Researcher: The target is a bacterial DNA damage inducible protein: MRTIAYTTRFKKDVKKIQKSGKDMEKLKTVVRLLEIGEVLPAHYKDHTLLGNYRERRECHIEPDWLLIYKLKGEHIIFERTGTHAELFS

The starting nanobody, numbered sequentially along its chain, is: QVQLQESGGGTVQPGGSLKLSCSAAPEPGIFIFLMGWFRQAPGQEREFVAGIDWLGTRTYYADSVKGRFTISRDNAMNAVYLQMNSVKAEDTAVYYCAASEDWPADGKIRNPDYWGQGTQVTVSS

Predicted structure:
Amino acid sequence: MRTIAYTTRFKKDVKKIQKSGKDMEKLKTVVRLLEIGEVLPAHYKDHTLLGNYRERRECHIEPDWLLIYKLKGEHIIFERTGTHAELFS
Amino acid sequence: QVQLQESGGGTVQPGGSLKLSCSAAPEPGIFIFLMGWFRQAPGQEREFVAGIDWLGTRTYYADSVKGRFTISRDNAMNAVYLQMNSVKAEDTAVYYCAASEDWPADGKIRNPDYWGQGTQVTVSS
């Protein structure tokens, strides 16, 4: 089981997603898989990012609902979640 | 605001078991990241008993209850349970449900944002 950190921005993103009426169980499912160190199923399209998000990974909770996180050995840092427009604008 | 409602308190014999329940009713825009239980015996300060995160995967226990109490949550709603096994006289206290909108690094709820009214647990022979 990995050690977890959440950025301040991630906490704000989660509250915004909950307020918008998204299915929070979908987010919880992906975060649980990443916490225990499971390889994400292929449909989450988990991959590394470039540029300003170098060394981060992204997966798709839904086609336009992304989760951005960073792996450092046994540590996982959840950094952002939201739409493409919110995260890359 | 968050309304927390405890139930399941009562009298139990030493070595017996009791299950406490807490339901949360947060207003829209409020997200509870940690929930848990505190207790207060007469003449004592309120002390942390157990906590559980929003995922239900990380649990935290005071040393005095570790191995005897189990915290869990129901996926259906914002409900948290404290299964109390092998109870002792020193477990006699008012048990309070607590909730926090914050994620402390060690996962312990130190300054809960919301408190329940408390439910009495009495361990007596």

Modeller: Every structure and effect on binding here is predicted by a model, and nothing is measured.

Researcher: Is binding lost with Gly29Glu in the binder?

Modeller: No, it is predicted to be preserved. In CDR1, Gly29 only grazes the target's Gln18 and Lys19. Glutamate rests against that lysine, and the neighbouring binder backbone gains hydrogen bonds to target Gln18. These contacts bring no clear benefit, so the starting design remains the running best.

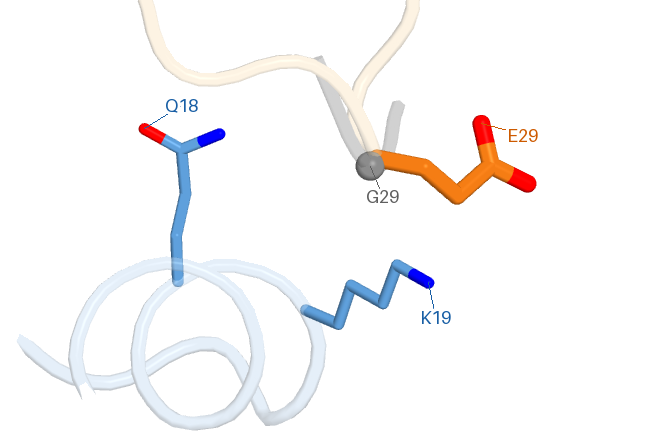
Gly29Glu near target Gln18 and Lys19, with the old side chain gray, the new one orange and target residues blue. Here and below, any dashes link polar atoms that lie close in one sampled model; the description keeps to bonds found in a majority of the models.

Researcher: Does Gly29Leu/Leu55Glu/Trp103Leu make the binder stick better?

Modeller: No, predicted binding is far worse. Leu55 in CDR2 normally lies against the target's Lys28, Val31 and Arg32, and Trp103 in CDR3 against its Tyr6 and Lys11. Losing that nonpolar coverage may matter, but the variant cannot be placed reliably, and no single change can be blamed.

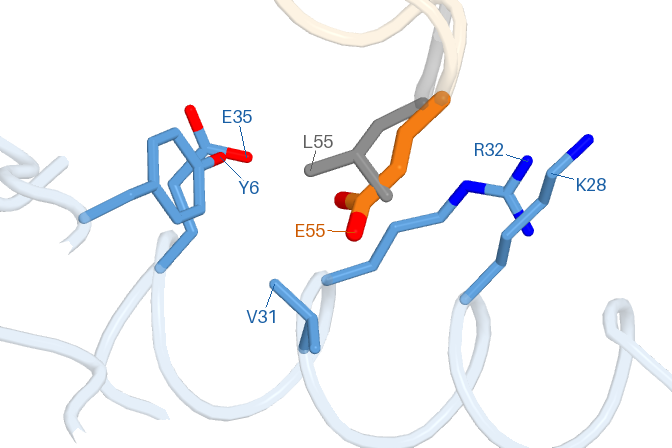
Leu55Glu, overlaid on the earlier pose, with target Tyr6, Lys28, Val31, Arg32 and Glu35.

Researcher: Is the interaction likely to be reinforced by Trp54Asn/Arg58Thr/Trp103Phe?

Modeller: No, it is expected to be severely undermined. In the running best, Trp54 of CDR2 covers target Leu27 and Lys28, while binder Arg58 hardly reaches the surface. Shrinking both tryptophans plausibly removes too much packing, though the variant has no dependable pose to confirm it.

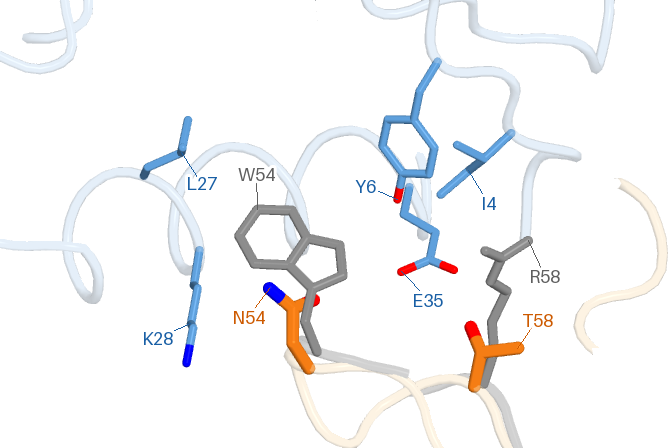
Trp54Asn/Arg58Thr, overlaid on the earlier pose, with target Ile4, Tyr6, Leu27, Lys28 and Glu35.

Researcher: Tell me whether Phe33Ile/Trp54Ile/Trp103Thr affects binding.

Modeller: It seems to: modelled binding weakens greatly. Each CDR loses an aromatic ring, including Phe33 in CDR1, which sits on target Val14. The smaller branched replacements may not span the same surfaces, but their placement is uncertain and their effects cannot be separated.

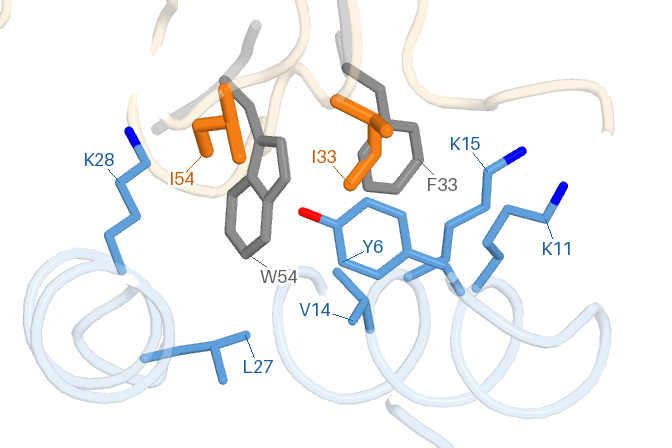
Phe33Ile/Trp54Ile with target Tyr6, Lys11, Val14, Lys15, Leu27 and Lys28.

Researcher: Pick the word for binding with Leu55Ser: stronger or weaker?

Modeller: Weaker, by prediction. Serine keeps the backbone hydrogen bond to target Arg32 and adds a hydrogen bond to target Glu35, but gives up leucine's packing on the target's Lys28, Val31 and Arg32. Valine and the carbon stems of lysine and arginine form a greasy patch, which apparently prefers a nonpolar partner.

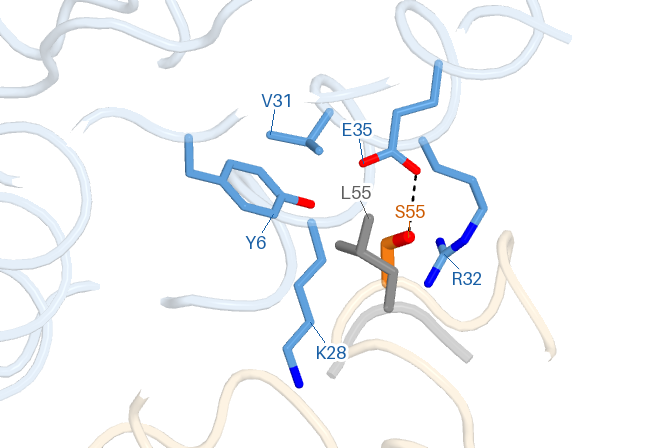
Leu55Ser with target Tyr6, Lys28, Val31, Arg32 and Glu35.

Researcher: Categorise Glu101Tyr: affinity-enhancing, affinity-reducing or affinity-neutral.

Modeller: Affinity-reducing, as computed. Glu101 in CDR3 forms a salt bridge with target Lys15, whereas tyrosine merely leans on it. Binder Phe33 also loses its contact with target Val14. A bulky ring may fit this charged spot less well than a flexible polar chain. The starting design is still the running best.

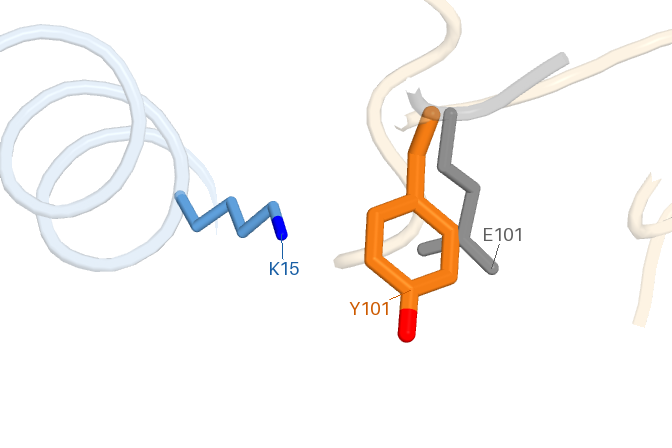
Glu101Tyr beside target Lys15.

Researcher: Is binding lost with Leu55Val?

Modeller: No, the prediction is a gain, and this becomes the running best. Valine keeps the packing on target Lys28 and Val31 and the backbone hydrogen bond to target Arg32, though it no longer packs against that arginine. No new contact explains the gain. Perhaps a compact, less flexible nonpolar side chain settles more easily against this helix.

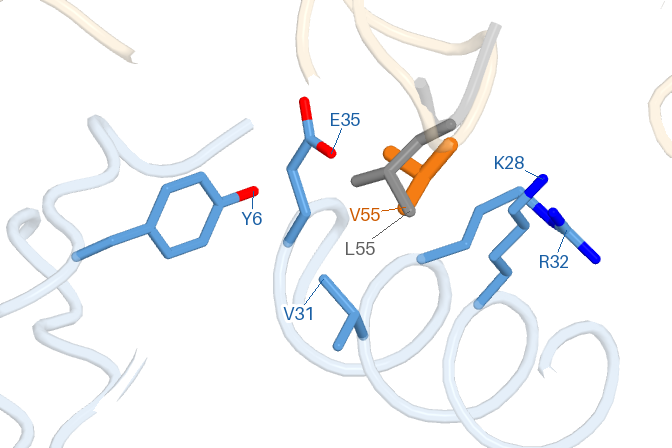
Leu55Val with target Tyr6, Lys28, Val31, Arg32 and Glu35.

Researcher: Does adding Trp103Tyr make the binder stick better?

Modeller: Yes, it improves predicted binding and is carried forward with Val55. Like tryptophan, tyrosine lies against target Tyr6, and it adds a backbone hydrogen bond with target Lys11. The smaller ring may preserve aromatic packing while letting the loop sit more favorably.

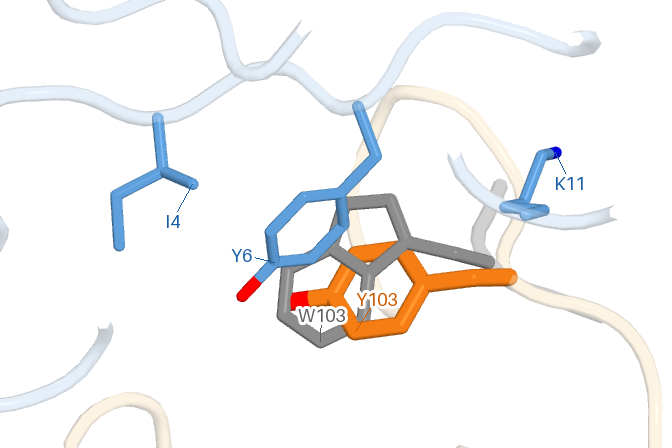
Trp103Tyr with target Ile4, Tyr6 and Lys11.

Researcher: Is Ile30Trp/Phe33His/Tyr103Leu likely to reinforce the interaction?

Modeller: No, the model has it badly undermined. Trp30 reaches the target's Val14, Gln18, Met24 and Lys28, where isoleucine makes almost no contact. However, His33 loses phenylalanine's packing on target Lys11 and Val14, and Leu103 still meets target Tyr6 but drops the backbone bond. Binder Phe31 and Trp54 also lose some packing. The added bulk apparently cannot offset these losses, though each change's share is unknown.

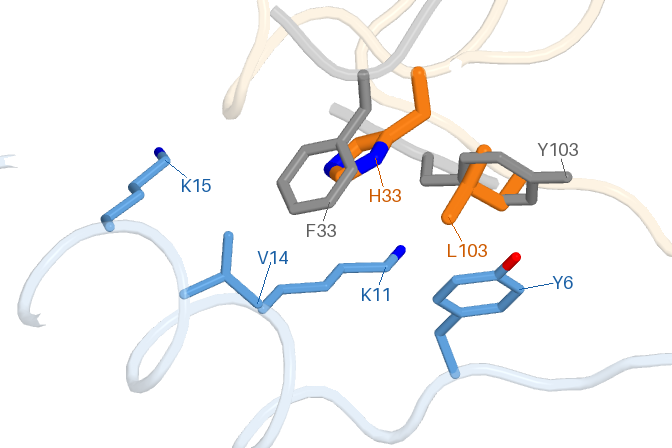
Phe33His/Tyr103Leu with target Tyr6, Lys11, Val14 and Lys15.

Researcher: Tell me whether Phe33Val affects binding.

Modeller: It seems to: computed binding weakens, so the running best keeps Phe33. The ring rests on target Lys11 and Val14, while valine only brushes target Tyr6 and Lys11. Binder Phe31 trades the target's Gln18 and Met24 for its Lys11, and binder Trp54 loses target Phe10. In these surroundings, the smaller side chain seems to loosen the fit.

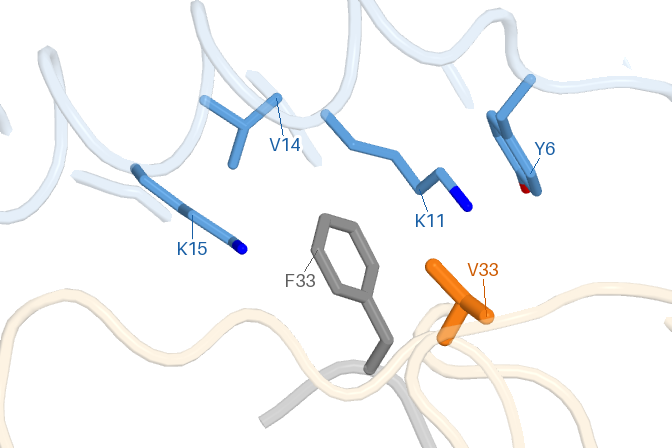
Phe33Val with target Tyr6, Lys11, Val14 and Lys15.

Researcher: Stronger or weaker with Glu101Arg?

Modeller: Neither; predicted binding is about equal, and the change is not kept. In this running best, Glu101 scarcely touches target Lys15, so there may be little to lose. Arginine makes a backbone hydrogen bond with that lysine but brings a like charge close, and the effects may cancel.

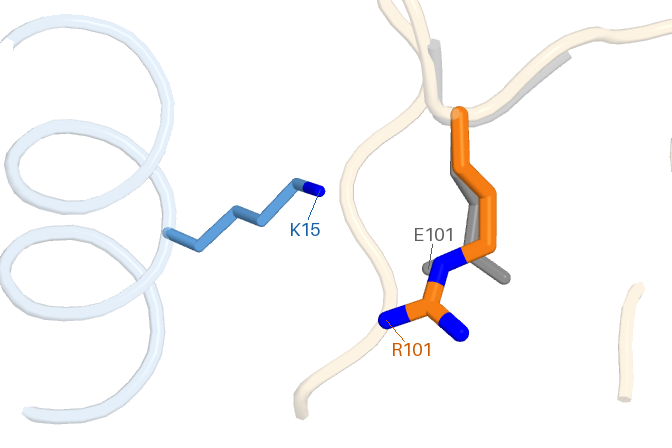
Glu101Arg beside target Lys15.

Researcher: How would you categorise Val55Leu/Asp102Glu/Pro104Ser?

Modeller: Affinity-reducing in the model. Leu55 regains packing and a backbone bond with target Arg32, Glu102 keeps aspartate's salt bridge to target Lys11, and binder position 104 has no lasting contact either way. Elsewhere, binder Trp54 loses target Phe10, Thr57 loses target Met1, and Tyr103 loses its backbone bond. The decline agrees with the earlier preference for Val55, but the CDR3 changes may contribute.

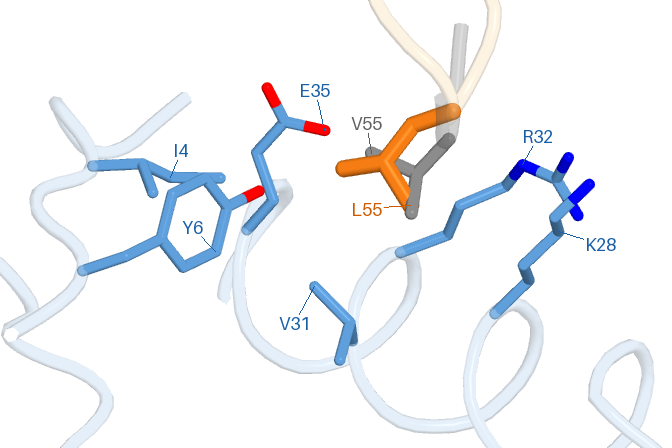
Val55Leu with target Ile4, Tyr6, Lys28, Val31, Arg32 and Glu35.

Researcher: Is binding lost with Phe33Val/Asp53Asn/Thr57Ser?

Modeller: No, it is predicted to improve, and all three changes join the running best. In CDR2, Asp53 holds a negative charge near target Glu35, whereas neutral asparagine hydrogen bonds to it. Ser57 keeps threonine's bond to that glutamate while shedding its packing on target Met1 and Arg32, and binder Arg58 gains a bond to the glutamate's backbone. Val33 meets target Tyr6 in place of Lys11 and Val14.

Since Phe33Val alone is unfavorable, the CDR2 pair appears to make the difference. Relief of charge repulsion is a plausible reason, though this step does not separate Asn53 from Ser57.

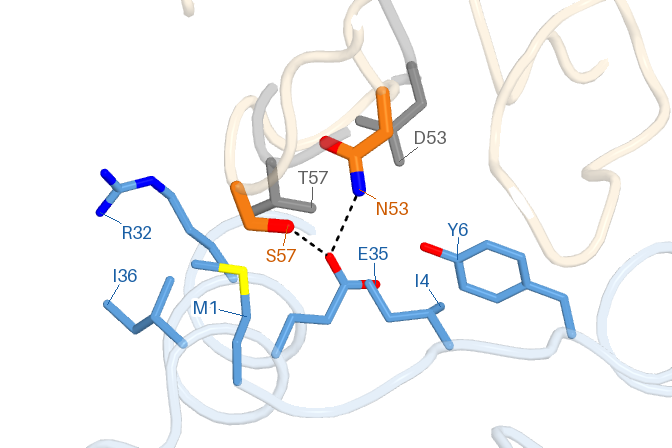
Asp53Asn/Thr57Ser with target Met1, Ile4, Tyr6, Arg32, Glu35 and Ile36.

Researcher: Does Asn53Met/Trp54Phe/Val55Ala make the binder stick better?

Modeller: No, expected binding is much worse, with no trustworthy pose. Methionine cannot donate asparagine's hydrogen bond to target Glu35. Phenylalanine lacks the ring NH of Trp54, which hydrogen bonds to target Tyr6 and lies across the target's Leu27, Lys28 and Val31. Alanine offers less nonpolar surface than valine. Any of these losses could contribute.

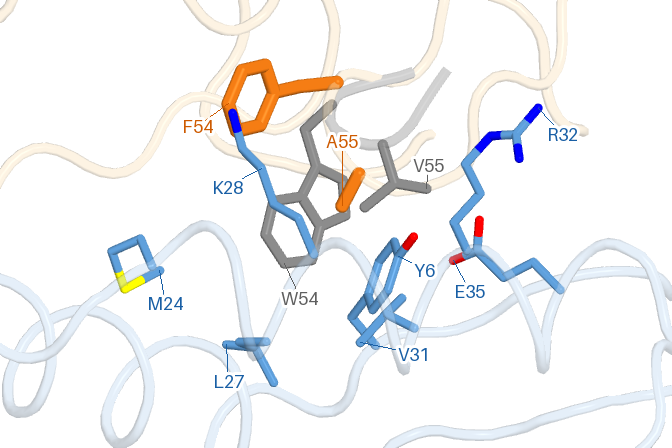
Trp54Phe/Val55Ala, overlaid on the earlier pose, with target Tyr6, Met24, Leu27, Lys28, Val31, Arg32 and Glu35.

Researcher: Is the interaction likely to be reinforced by Gly29Ser?

Modeller: No, it is predicted to be sharply undermined. Gly29 only skims the target's Lys15, Gln18 and Lys19, and the serine variant cannot be positioned with confidence, so the contacts do not explain this. Glutamate is tolerated here in the starting design, so the effect may depend on the side chain or the rest of the binder.

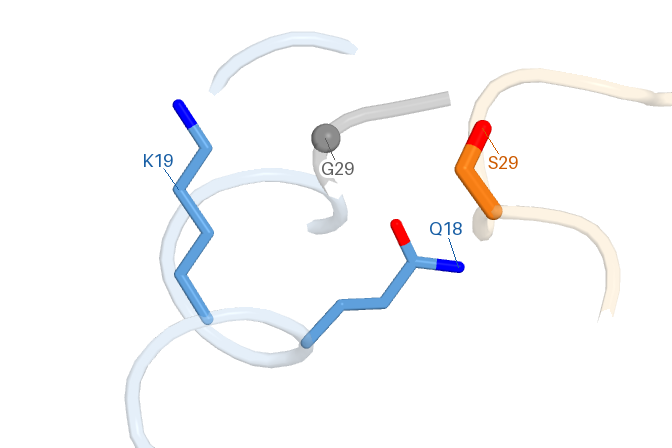
Gly29Ser, overlaid on the earlier pose, with target Gln18 and Lys19.

Researcher: Tell me whether Ala105Pro affects binding.

Modeller: It doesn't appear to in the prediction, and it is not kept. Ala105 in CDR3 makes no consistent contact and proline only grazes target Thr3, which suggests a peripheral position.

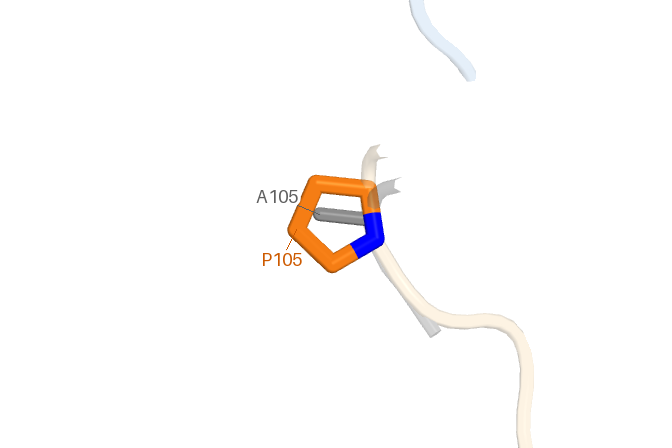
Ala105Pro, with no target residue close enough to be drawn.

Researcher: Which design is best overall?

Modeller: The one carrying Phe33Val/Asp53Asn/Leu55Val/Thr57Ser/Trp103Tyr, with a confidently modelled interface and far better predicted binding than the start: QVQLQESGGGTVQPGGSLKLSCSAAPEPGIFIVLMGWFRQAPGQEREFVAGINWVGSRTYYADSVKGRFTISRDNAMNAVYLQMNSVKAEDTAVYYCAASEDYPADGKIRNPDYWGQGTQVTVSS

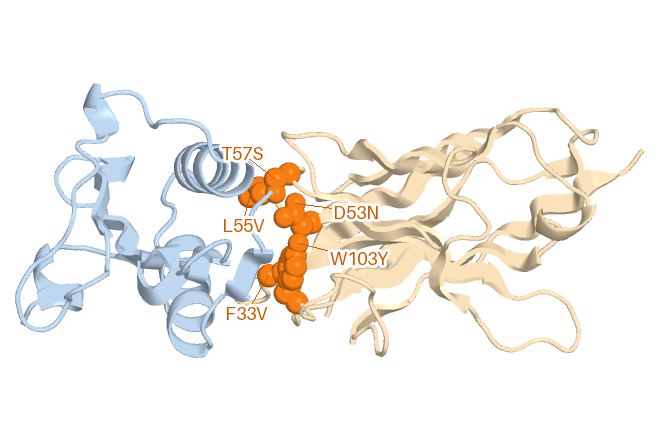
The final complex, with the target pale blue, the binder pale orange and side chains that differ from the start as orange spheres.

Researcher: What does this target want from a binder?

Modeller: The predictions favor a nonpolar centre with polar partners around it. Binder Trp54 supplies a large ring over the target's Tyr6, Leu27, Lys28 and Val31, and compact Val55 fits the adjoining helix surface. Binder Tyr103 and Val33 also meet target Tyr6, while Phe31 covers the target's Lys11, Val14 and Lys15.

Around target Glu35, the favored design has neutral hydrogen bond donors, Asn53 and Ser57, with binder Arg58 bonding to the target backbone. Binder Asp102 and Glu101 pair with target Lys11 and Lys15 respectively, although arginine is tolerated at 101.

The predictions disfavor serine at binder position 55, tyrosine at 101 and, in the final design, serine at 29. Val33 is favored only alongside Asn53 and Ser57. Every variant replacing Trp54 fares far worse, but always with other changes, so keeping it is a cautious inference.